# Designing a minibinder against a nucleotidyltransferase domain-containing protein

The target is a nucleotidyltransferase domain-containing protein from Sphaerotilaceae.

Target sequence: MTAPADEAALAARLSIEPHHLALVRQILARLLPEREVWAFGSRAGGGAHPPKPWSDLDLAVIGAHALTLDEQAALAEAFSESDLPWRVDVVDWATLDEAFRARIAAARLLVLSGSQRSGSR

Starting binder: SREEQLAIVARLLEAGAQANYQALADIQRLSDAGVDEGEVERIHRRVLAGWTAFRDELRAVRRRIEQ

In silico complex, binder last:
């Protein structure tokens, strides 16, 4: 479980509202509970200029195994119904070529650890 | 029937949400294609406001049916 101050700091770095980040994380944790997820692209500092209010949130789902069609469909449905003010563009790390992976890794922010299980507190 | 009315409202909400989500993706594409930022910003605000209005009206209809 991520503390509110940590969430606010990440939201500021991504140029999004904290409650929108919380919603993104809730959707990801529900549908992909064991996956690490990175933000990349303009909101993560990739590129020549800062993100705009309408910029996509670009996410890479990390792992050796591709997302299933059911997982892809569930993510698309959940994000389309979320009332977020920008698109969430999810790429599947397992399917990407080396050049694209290198670009993502060069400018990324951790959105969901995935490998860290939240204990009861 | 009330069940049929609710099913139709649910379909409209789903279709609207999908259209809104696609519009958000295409707003990014307008920006990428070099459309003036002031115009893209205005389109973005209108898309958000329009979806909000449509969604809220449909939600109000749903609440009335459920009563």
């Amino acid at each position: 479980m991520t503390a509110p101050a940590d969430e606010a700091a990440l939201a500021a770095r991504l140029s999004i509202e904290p409650h929108h980040l919380a919603l993104v994380r809730q959707i990801l944790a529900r549908l992909l509970p064991e996956r690490e997820v990175w933000a990349f692209g303009s909101r993560a500092g990739g590129g020549a200029h800062p993100p705009k209010p309408w910029s996509d949130l670009d996410l890479a789902v990390i792992g050796a195994h591709a997302l299933t069609l059911d997982e892809q469909a569930a993510l698309a449905e959940a994000f389309s119904e979320s009332d977020l003010p920008w698109r969430v563009d999810v790429v599947d790390w397992a399917t990407l070529d080396e050049a694209f992976r290198a670009r993502i890794a060069a400018a990324r922010l951790l959105v969901l650890s995935g490998s860290q299980r939240s204990g009861s507190r | 029937s009330r069940e049929e009315q609710l099913a139709i409202v649910a379909r409209l909400l789903e279709a609207g949400a999908q259209a809104n989500y696609q519009a958000l993706a295409d707003i990014q594409r307008l920006s990428d294609a070099g459309v003036d930022e002031g115009e893209v910003e205005r389109i973005h605000r209108r898309v958000l406001a329009g979806w909000t209005a449509f969604r809220d009206e449909l939600r109000a209809v749903r609440r009335r049916i459920e009563q």

Every structure and every effect on binding described here comes from computational prediction, and none was measured in a laboratory.

## The Ser80–Asp83 stretch and the Trp54 loop

The first candidate carries A17I and R59K. In the starting binder, Ala17 on helix 1 grazes target Ser80 and Glu81, while Arg59 on helix 2 forms a salt bridge with target Asp83. With these replacements installed, the binder is predicted to be inferior, so the starting design remains the incumbent. Ile17 rests against Glu81, but Lys59 hardly reaches Asp83, and binder Glu14 now lies near the like-charged Glu81. The lost bridge and new repulsion may outweigh the added packing.

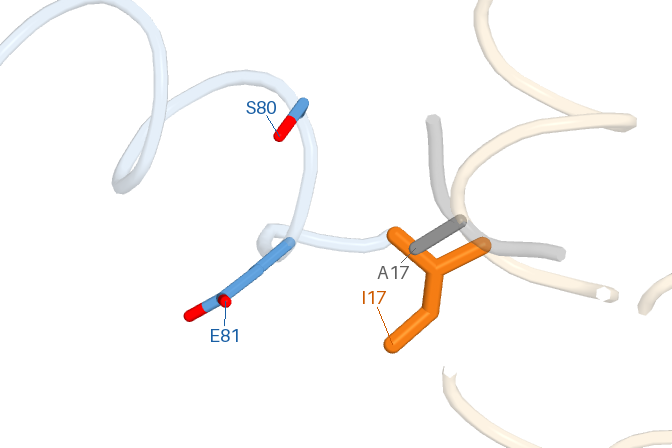
A17I beside target Ser80 and Glu81, with the old side chain gray, the new one orange and target residues blue. In every panel, a dashed line is a polar contact in that particular model; some don't hold up in repeat predictions, and the text doesn't count them.

The next candidate combines L12I, A17I and H44Y. Leu12 has no lasting target contact, Ala17 grazes the target, and His44 lies against target Pro53 and Trp54 while hydrogen bonding to the Pro85 backbone. This binder is predicted to bind more strongly and becomes the incumbent, with all three replacements. Ile12 stays clear of the target, Ile17 settles on Ser80, and Tyr44 keeps the histidine's partners. Binder Gln28 gains a hydrogen bond to Trp54, and binder Arg55 one to the target's Ser82 backbone, although binder Tyr21 and Leu24 lose some contacts. Larger side chains at 17 and 44 may seat the helices better, but neither is tested alone.

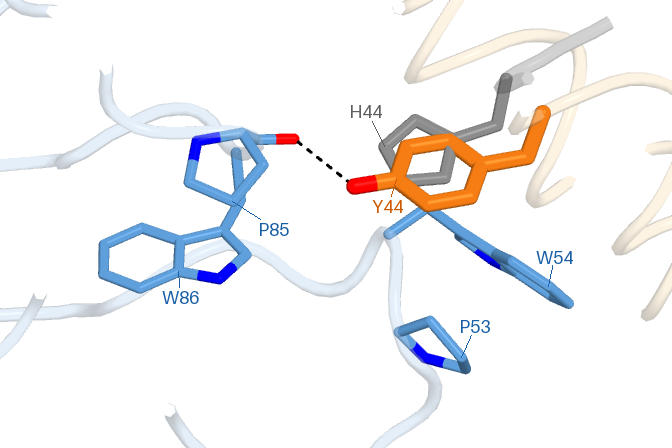
H44Y with target Pro53, Trp54, Pro85 and Trp86.

I27M and Y44L alter two binder residues that touch target Trp54, with Tyr44 also bonding to the Pro85 backbone. The variant is predicted to be a far weaker binder than the incumbent, and no reliable complex emerges. Leucine has neither a flat ring nor a hydrogen-bonding group, which is a plausible cause, though Met27 may contribute.

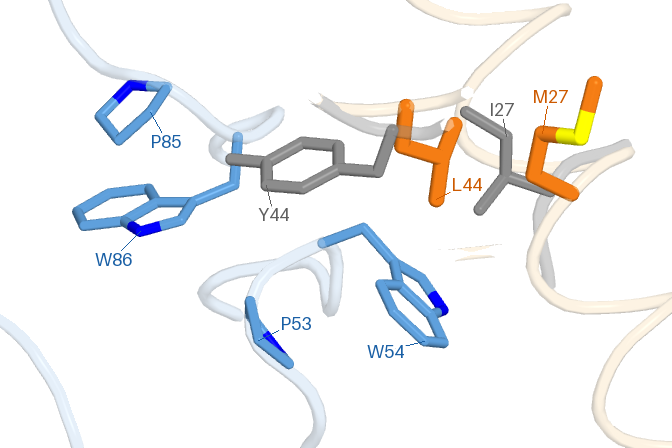
Y44L and I27M laid onto the incumbent's pose, near target Pro53, Trp54, Pro85 and Trp86.

I27Y and V40M enlarge two side chains that flank target Trp54, one from each helix. Predicted affinity stays about the same, and the incumbent is kept. Both new residues still lie against the tryptophan, while binder Gln28 loses its packing there. This side of the ring seems to accommodate extra bulk without rewarding it.

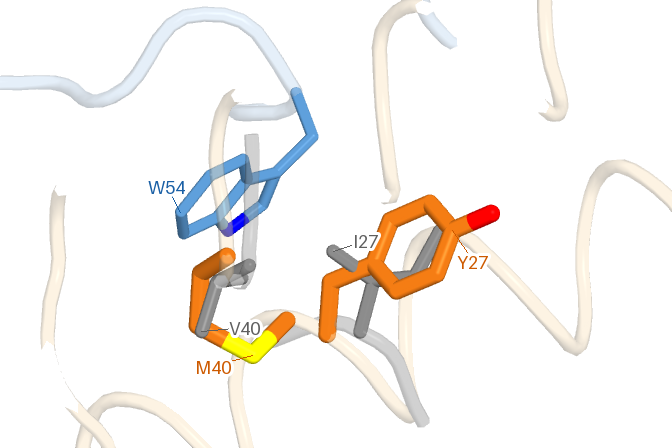
I27Y and V40M around target Trp54.

## Target Trp86, Arg87 and the contacts on either side

L24I and E41A change Leu24, which rests on target Trp86, and Glu41, which only brushes target Pro53 and Trp54. Compared with the incumbent, they produce much looser predicted binding and are dropped. Ile24 touches Trp54 instead of Trp86, Ala41 remains marginal, and binder Arg55 loses its bond to the Ser82 backbone. Isoleucine branches closer to the backbone than leucine, so its shape may suit Trp86 poorly.

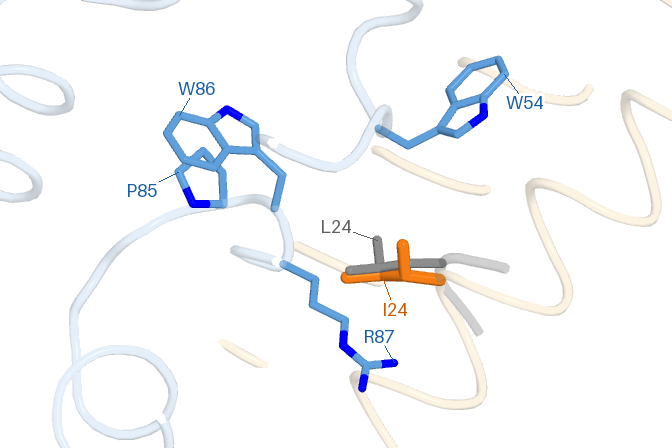
L24I among target Trp54, Pro85, Trp86 and Arg87.

Next come S31F and R59K. Ser31 scarcely meets target Lys52 and Trp54, while Arg59 bonds to the target's Glu81 backbone and pairs with Asp83. With both installed, the binder is expected to be superior, and it becomes the incumbent. Phe31 lies against Lys52 and Trp54, where a ring can cover both the lysine's hydrocarbon stem and the indole. Lys59 gives up the salt bridge but keeps the backbone bond and leans on Glu81, as binder Leu13 and Arg55 now do. R59K also appeared in the first candidate, so its value may depend on its surroundings, or Phe31 may supply the gain.

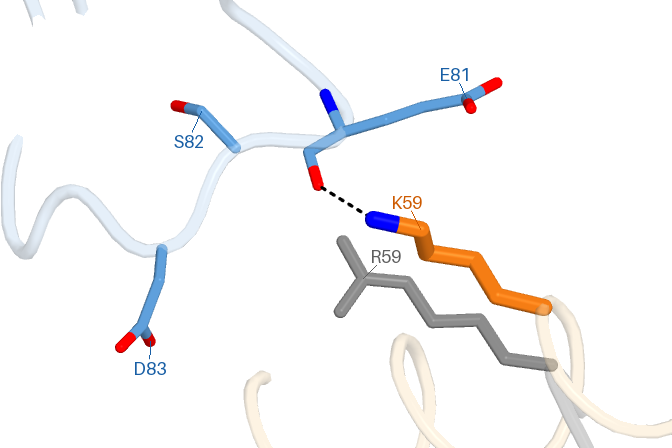
R59K beside target Glu81, Ser82 and Asp83.

L24Q and R62Q put glutamine in place of the leucine on target Trp86 and an arginine that forms a salt bridge with target Glu81. This candidate is predicted to bind far more weakly than the incumbent. Gln24 turns to target Arg87, Gln62 makes no lasting contact, and binder Leu13 and Arg55 no longer rest on Glu81. Losing the nonpolar contact, the charge pair or both could explain the drop.

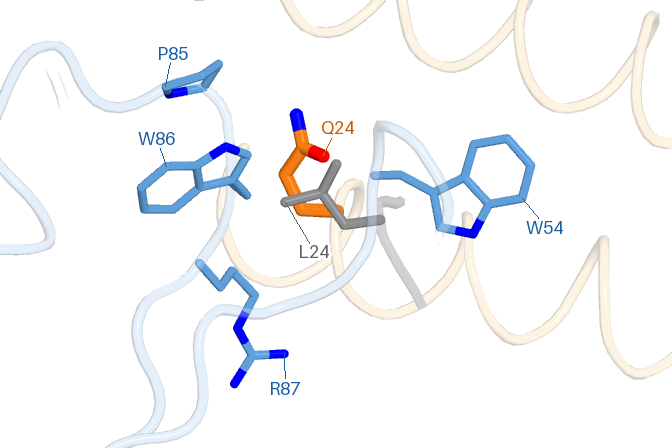
L24Q among target Trp54, Pro85, Trp86 and Arg87.

L13M and I27L exchange nonpolar residues that touch target Glu81 and Trp54, respectively. The variant is predicted to bind about as well as the incumbent, which stays. Each new side chain keeps its predecessor's partner, suggesting that neither site demands one exact shape.

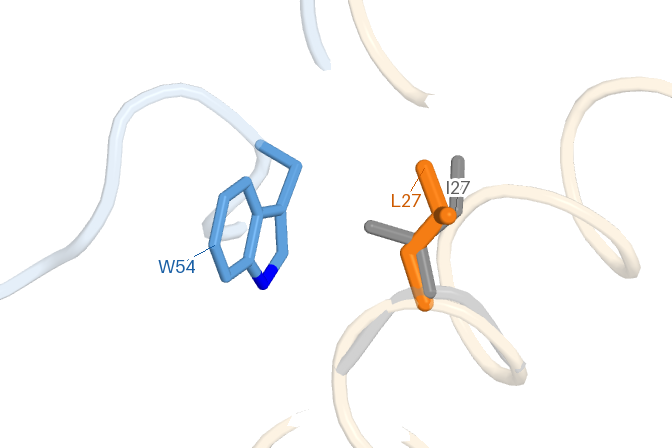
I27L beside target Trp54.

Y21E and R55N replace two well-connected binder residues. Tyr21 lies across target Ser80 and Arg87, while Arg55 touches Glu81, bonds to the Ser82 backbone and forms a salt bridge with Asp83. Predicted affinity falls sharply. Glu21 only skims its partners, and binder Leu24 slips from Trp86 to Arg87. Asn55 hydrogen bonds to Asp83 and the Glu81 backbone, but cannot pair charges. The changes remove a ring and make the binder more negative beside an acidic stretch, and both effects are probably costly.

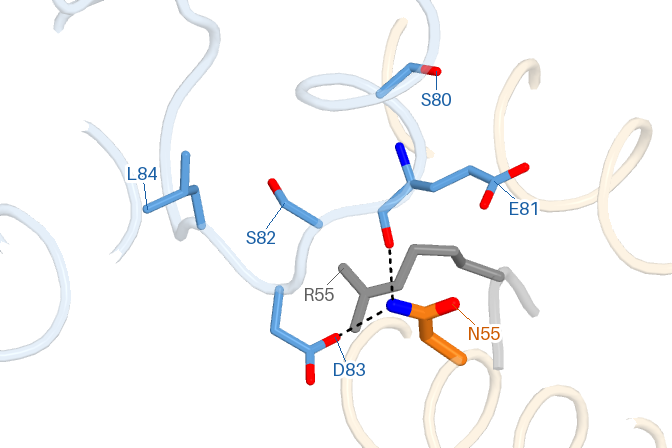
R55N along target Ser80 through Leu84.

## Around target Lys52, Trp54 and Glu81

F31V, V40M and K59E alter the ring on target Lys52 and Trp54, the valine on Trp54, and the lysine on target Glu81. Together they produce far looser predicted binding than the incumbent, with no dependable binding arrangement. Met40 was tolerated earlier, so suspicion falls on the smaller Val31 and on Glu59, which would bring a negative charge toward Glu81.

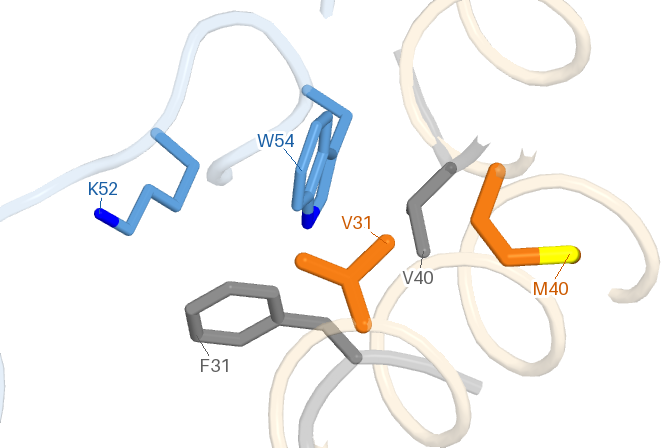
F31V and V40M laid onto the incumbent's pose, by target Lys52 and Trp54.

I27V, Q28N and Y44E all change neighbours of target Trp54. Ile27 touches it, Gln28 also hydrogen bonds to it, and Tyr44 lies against it while bonding to the target's Pro53 and Pro85 backbones. With these installed, the binder is predicted to be far inferior, and its position on the target is uncertain. Shorter side chains probably leave the indole poorly enclosed, and glutamate is an unlikely substitute for a ring among prolines and tryptophans.

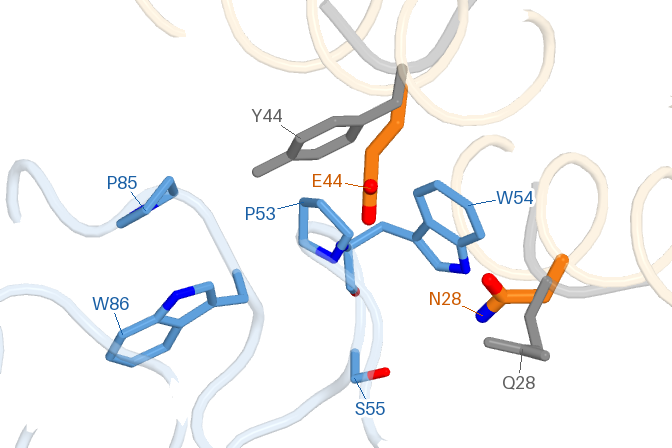
Y44E and Q28N laid onto the incumbent's pose, near target Pro53, Trp54, Ser55, Pro85 and Trp86.

I12L, I17L and K59R are conservative replacements. Ile12 is away from the target, Ile17 touches target Ser80, and Lys59 engages target Glu81. This candidate is predicted to bind more weakly than the incumbent. Leu12 and Leu17 behave like their predecessors, and Arg59 forms salt bridges with Glu81 and Asp83. However, binder Leu13 and Arg55 lose their packing on Glu81, and Arg55 loses its Ser82 bond. The bulkier arginine tip may disturb its neighbours, a reminder that added salt bridges need not improve an interface.

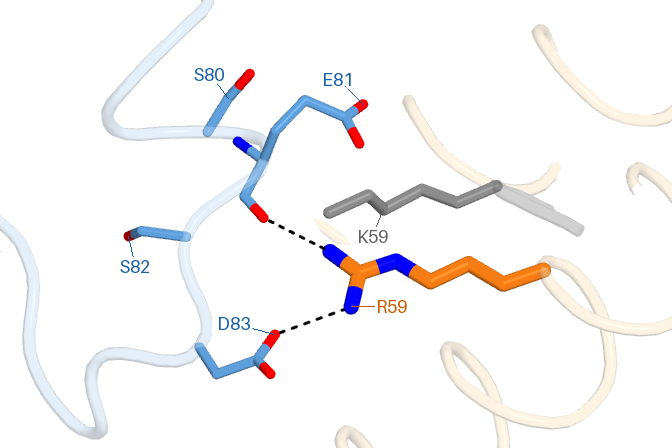
K59R beside target Ser80, Glu81, Ser82 and Asp83.

F31Y adds a hydroxyl to the ring on target Lys52 and Trp54, and T52S trims a binder threonine that grazes target Asp83. The variant is predicted to be essentially no different in binding, so the incumbent stands. Tyr31 keeps the ring contacts and hydrogen bonds to Lys52, while binder Ser52 loses touch with the target. A hydrogen bond to a lysine may gain little over the bonds both groups can make with water.

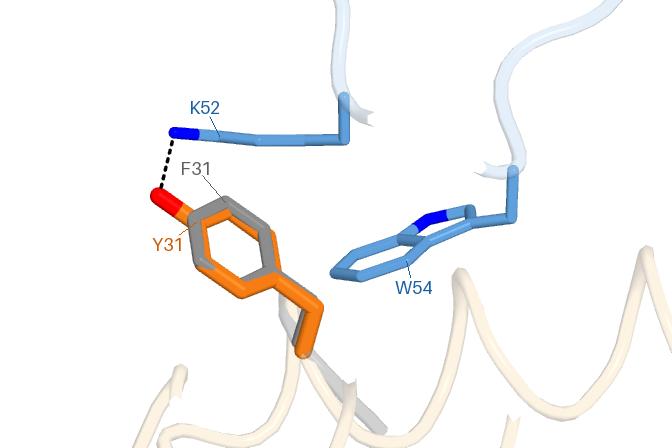
F31Y with target Lys52 and Trp54.

L24V, F31W and V40W shrink the residue on target Trp86 and enlarge two on target Trp54, of which Phe31 also touches Lys52. Predicted affinity drops steeply, and the binder finds no trustworthy placement. Two new tryptophans could overcrowd Trp54, and valine may fall short of Trp86, but these explanations cannot be separated.

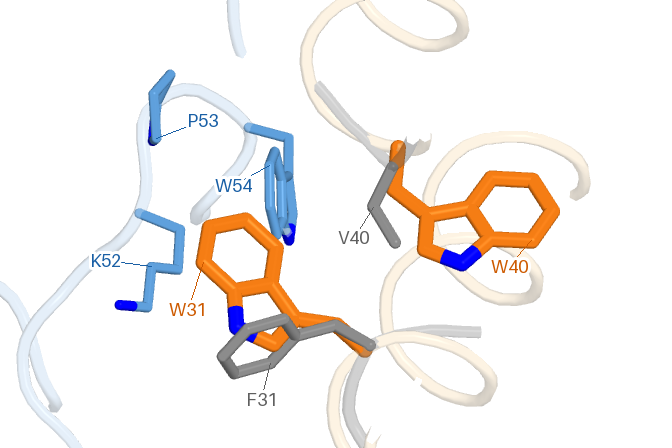
F31W and V40W laid onto the incumbent's pose, by target Lys52, Pro53 and Trp54.

## Polar contacts along the Lys52–Trp54 loop

L13Y and Q28V replace the leucine on target Glu81 and the glutamine that touches and hydrogen bonds to target Trp54. Relative to the incumbent, they produce much looser predicted binding. Val28 still meets Trp54 but cannot hydrogen bond through its side chain, and Tyr13 has no lasting partner. The binder shifts, gaining contacts with target Phe79, Pro85 and Arg87 while Ile17 leaves Ser80 and Arg55 leaves Glu81 and Ser82. The glutamine's bond may help hold the binder in register.

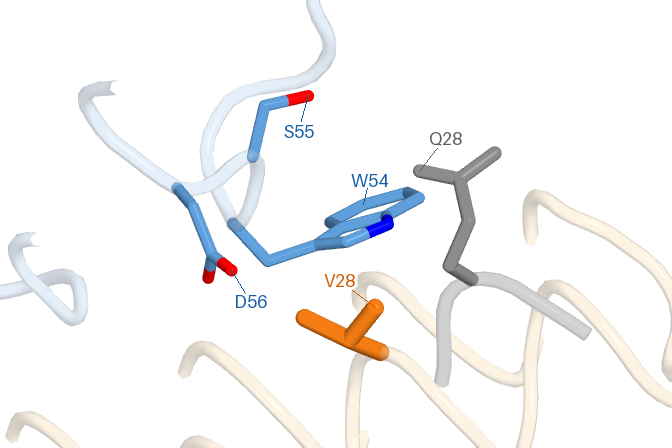
Q28V near target Trp54, Ser55 and Asp56.

E37K reverses the charge of a salt-bridge partner of target Lys52, and Y44A removes the ring against target Pro53 and Trp54. With both installed, the binder is expected to be far inferior, and no convincing complex forms. Lys37 would repel Lys52, while Ala44 would leave a gap and forfeit the tyrosine's hydrogen bonds. Either could suffice.

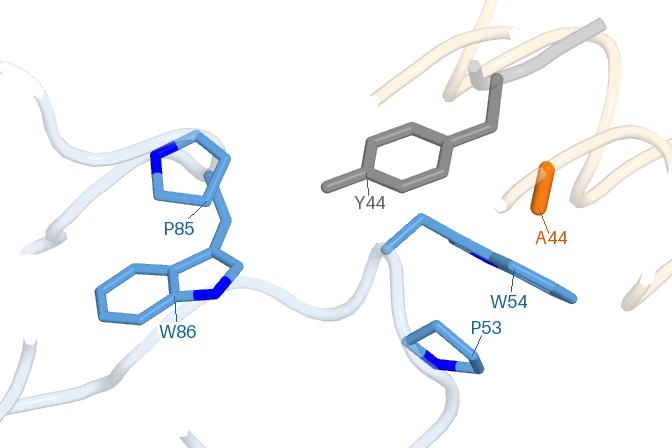
Y44A with target Pro53, Trp54, Pro85 and Trp86.

Q28L and E37D change the hydrogen-bond partner of target Trp54 and the salt-bridge partner of target Lys52. This candidate is predicted to bind far more weakly than the incumbent, without a well-defined position. Leucine lacks glutamine's amide, and aspartate keeps the charge but may be too short to reach Lys52.

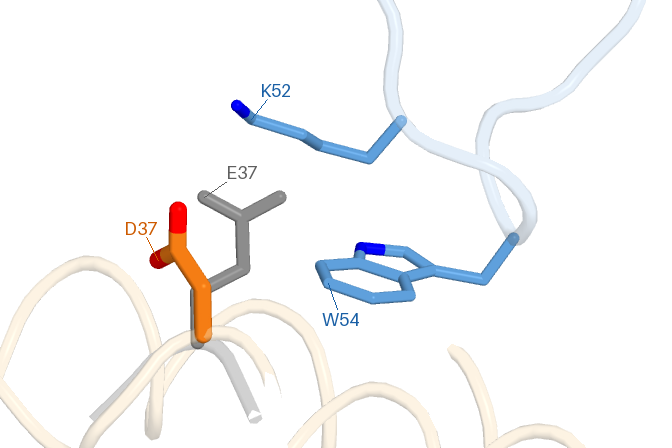
E37D laid onto the incumbent's pose, by target Lys52 and Trp54.

Y21E, I27F and Q28R alter the ring on target Ser80 and Arg87 and two contacts with target Trp54. The variant is predicted to be a much weaker binder, again with no reliable placement. Position 27 accepted tyrosine earlier, so the likelier causes are the missing ring at 21 and the arginine at 28, which cannot accept a hydrogen bond from the indole.

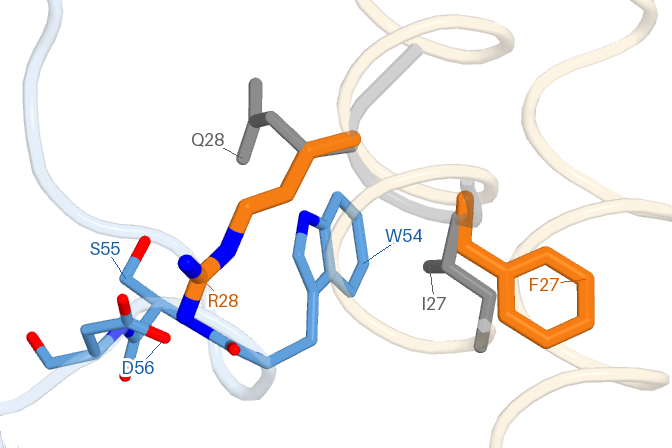
Q28R and I27F laid onto the incumbent's pose, near target Trp54, Ser55 and Asp56.

Y44H and K59R restore two starting residues, replacing the tyrosine that links target Pro53, Trp54 and Pro85 and the lysine on target Glu81. Predicted affinity goes down sharply. His44 keeps the packing and the Pro85 bond but lacks the bond to Pro53. Arg59 scarcely reaches Glu81, and binder Leu13, Arg55 and Arg62 lose their hold on that residue. The decline exceeds that of the earlier K59R candidate, which hints that tyrosine's greater reach matters, although the accompanying replacements differ.

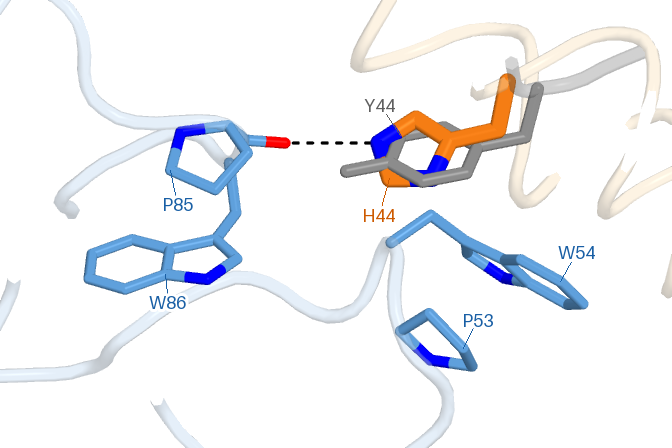
Y44H with target Pro53, Trp54, Pro85 and Trp86.

## The whole interface

The best design overall carries L12I, A17I, S31F, H44Y and R59K. It is predicted to bind far better than the starting binder, with a confidently modelled interface.

Final binder: SREEQLAIVARILEAGIQANYQALADIQRLFDAGVDEGEVERIYRRVLAGWTAFRDELKAVRRRIEQ

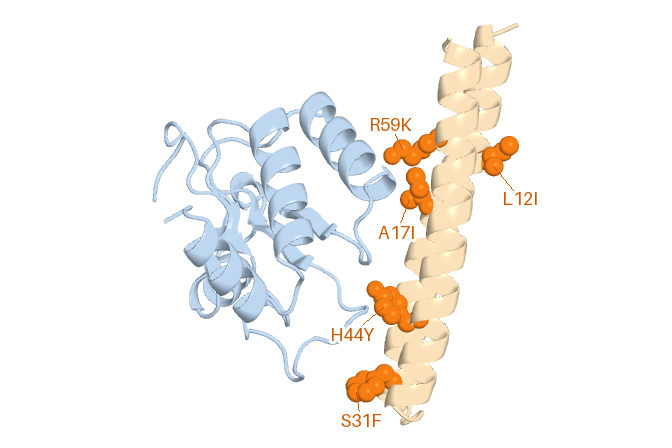
The final complex, with the target pale blue, the binder pale orange and side chains that differ from the start as orange spheres.

The predictions favor a binder that encloses target Trp54, though replacements were always tested in groups and single-position preferences are inferences. That enclosure uses tyrosine at binder position 44 for packing and backbone hydrogen bonds, glutamine at 28 for a bond to the tryptophan, and phenylalanine or tyrosine at 31. Positions 27 and 40 supply nonpolar surface and allow some variation, while Glu37 pairs with target Lys52.

Along the target's Ser80–Arg87 stretch, the predictions favor Ile17 on Ser80, Tyr21 across Ser80 and Arg87, Leu24 on Trp86, and leucine or methionine at 13 beside Glu81. Binder Leu48, never varied, covers Pro85. The acidic Glu81 and Asp83 are best met by long, positive side chains: Arg55, Arg62 and, in this setting, lysine at 59.

The changes to avoid are those that accompany large predicted losses: removing the rings at 21, 31 or 44, replacing Gln28 or Leu24, shortening or reversing the charge at 37, crowding Trp54 with tryptophans, and stripping positive charge from the face that meets Glu81 and Asp83.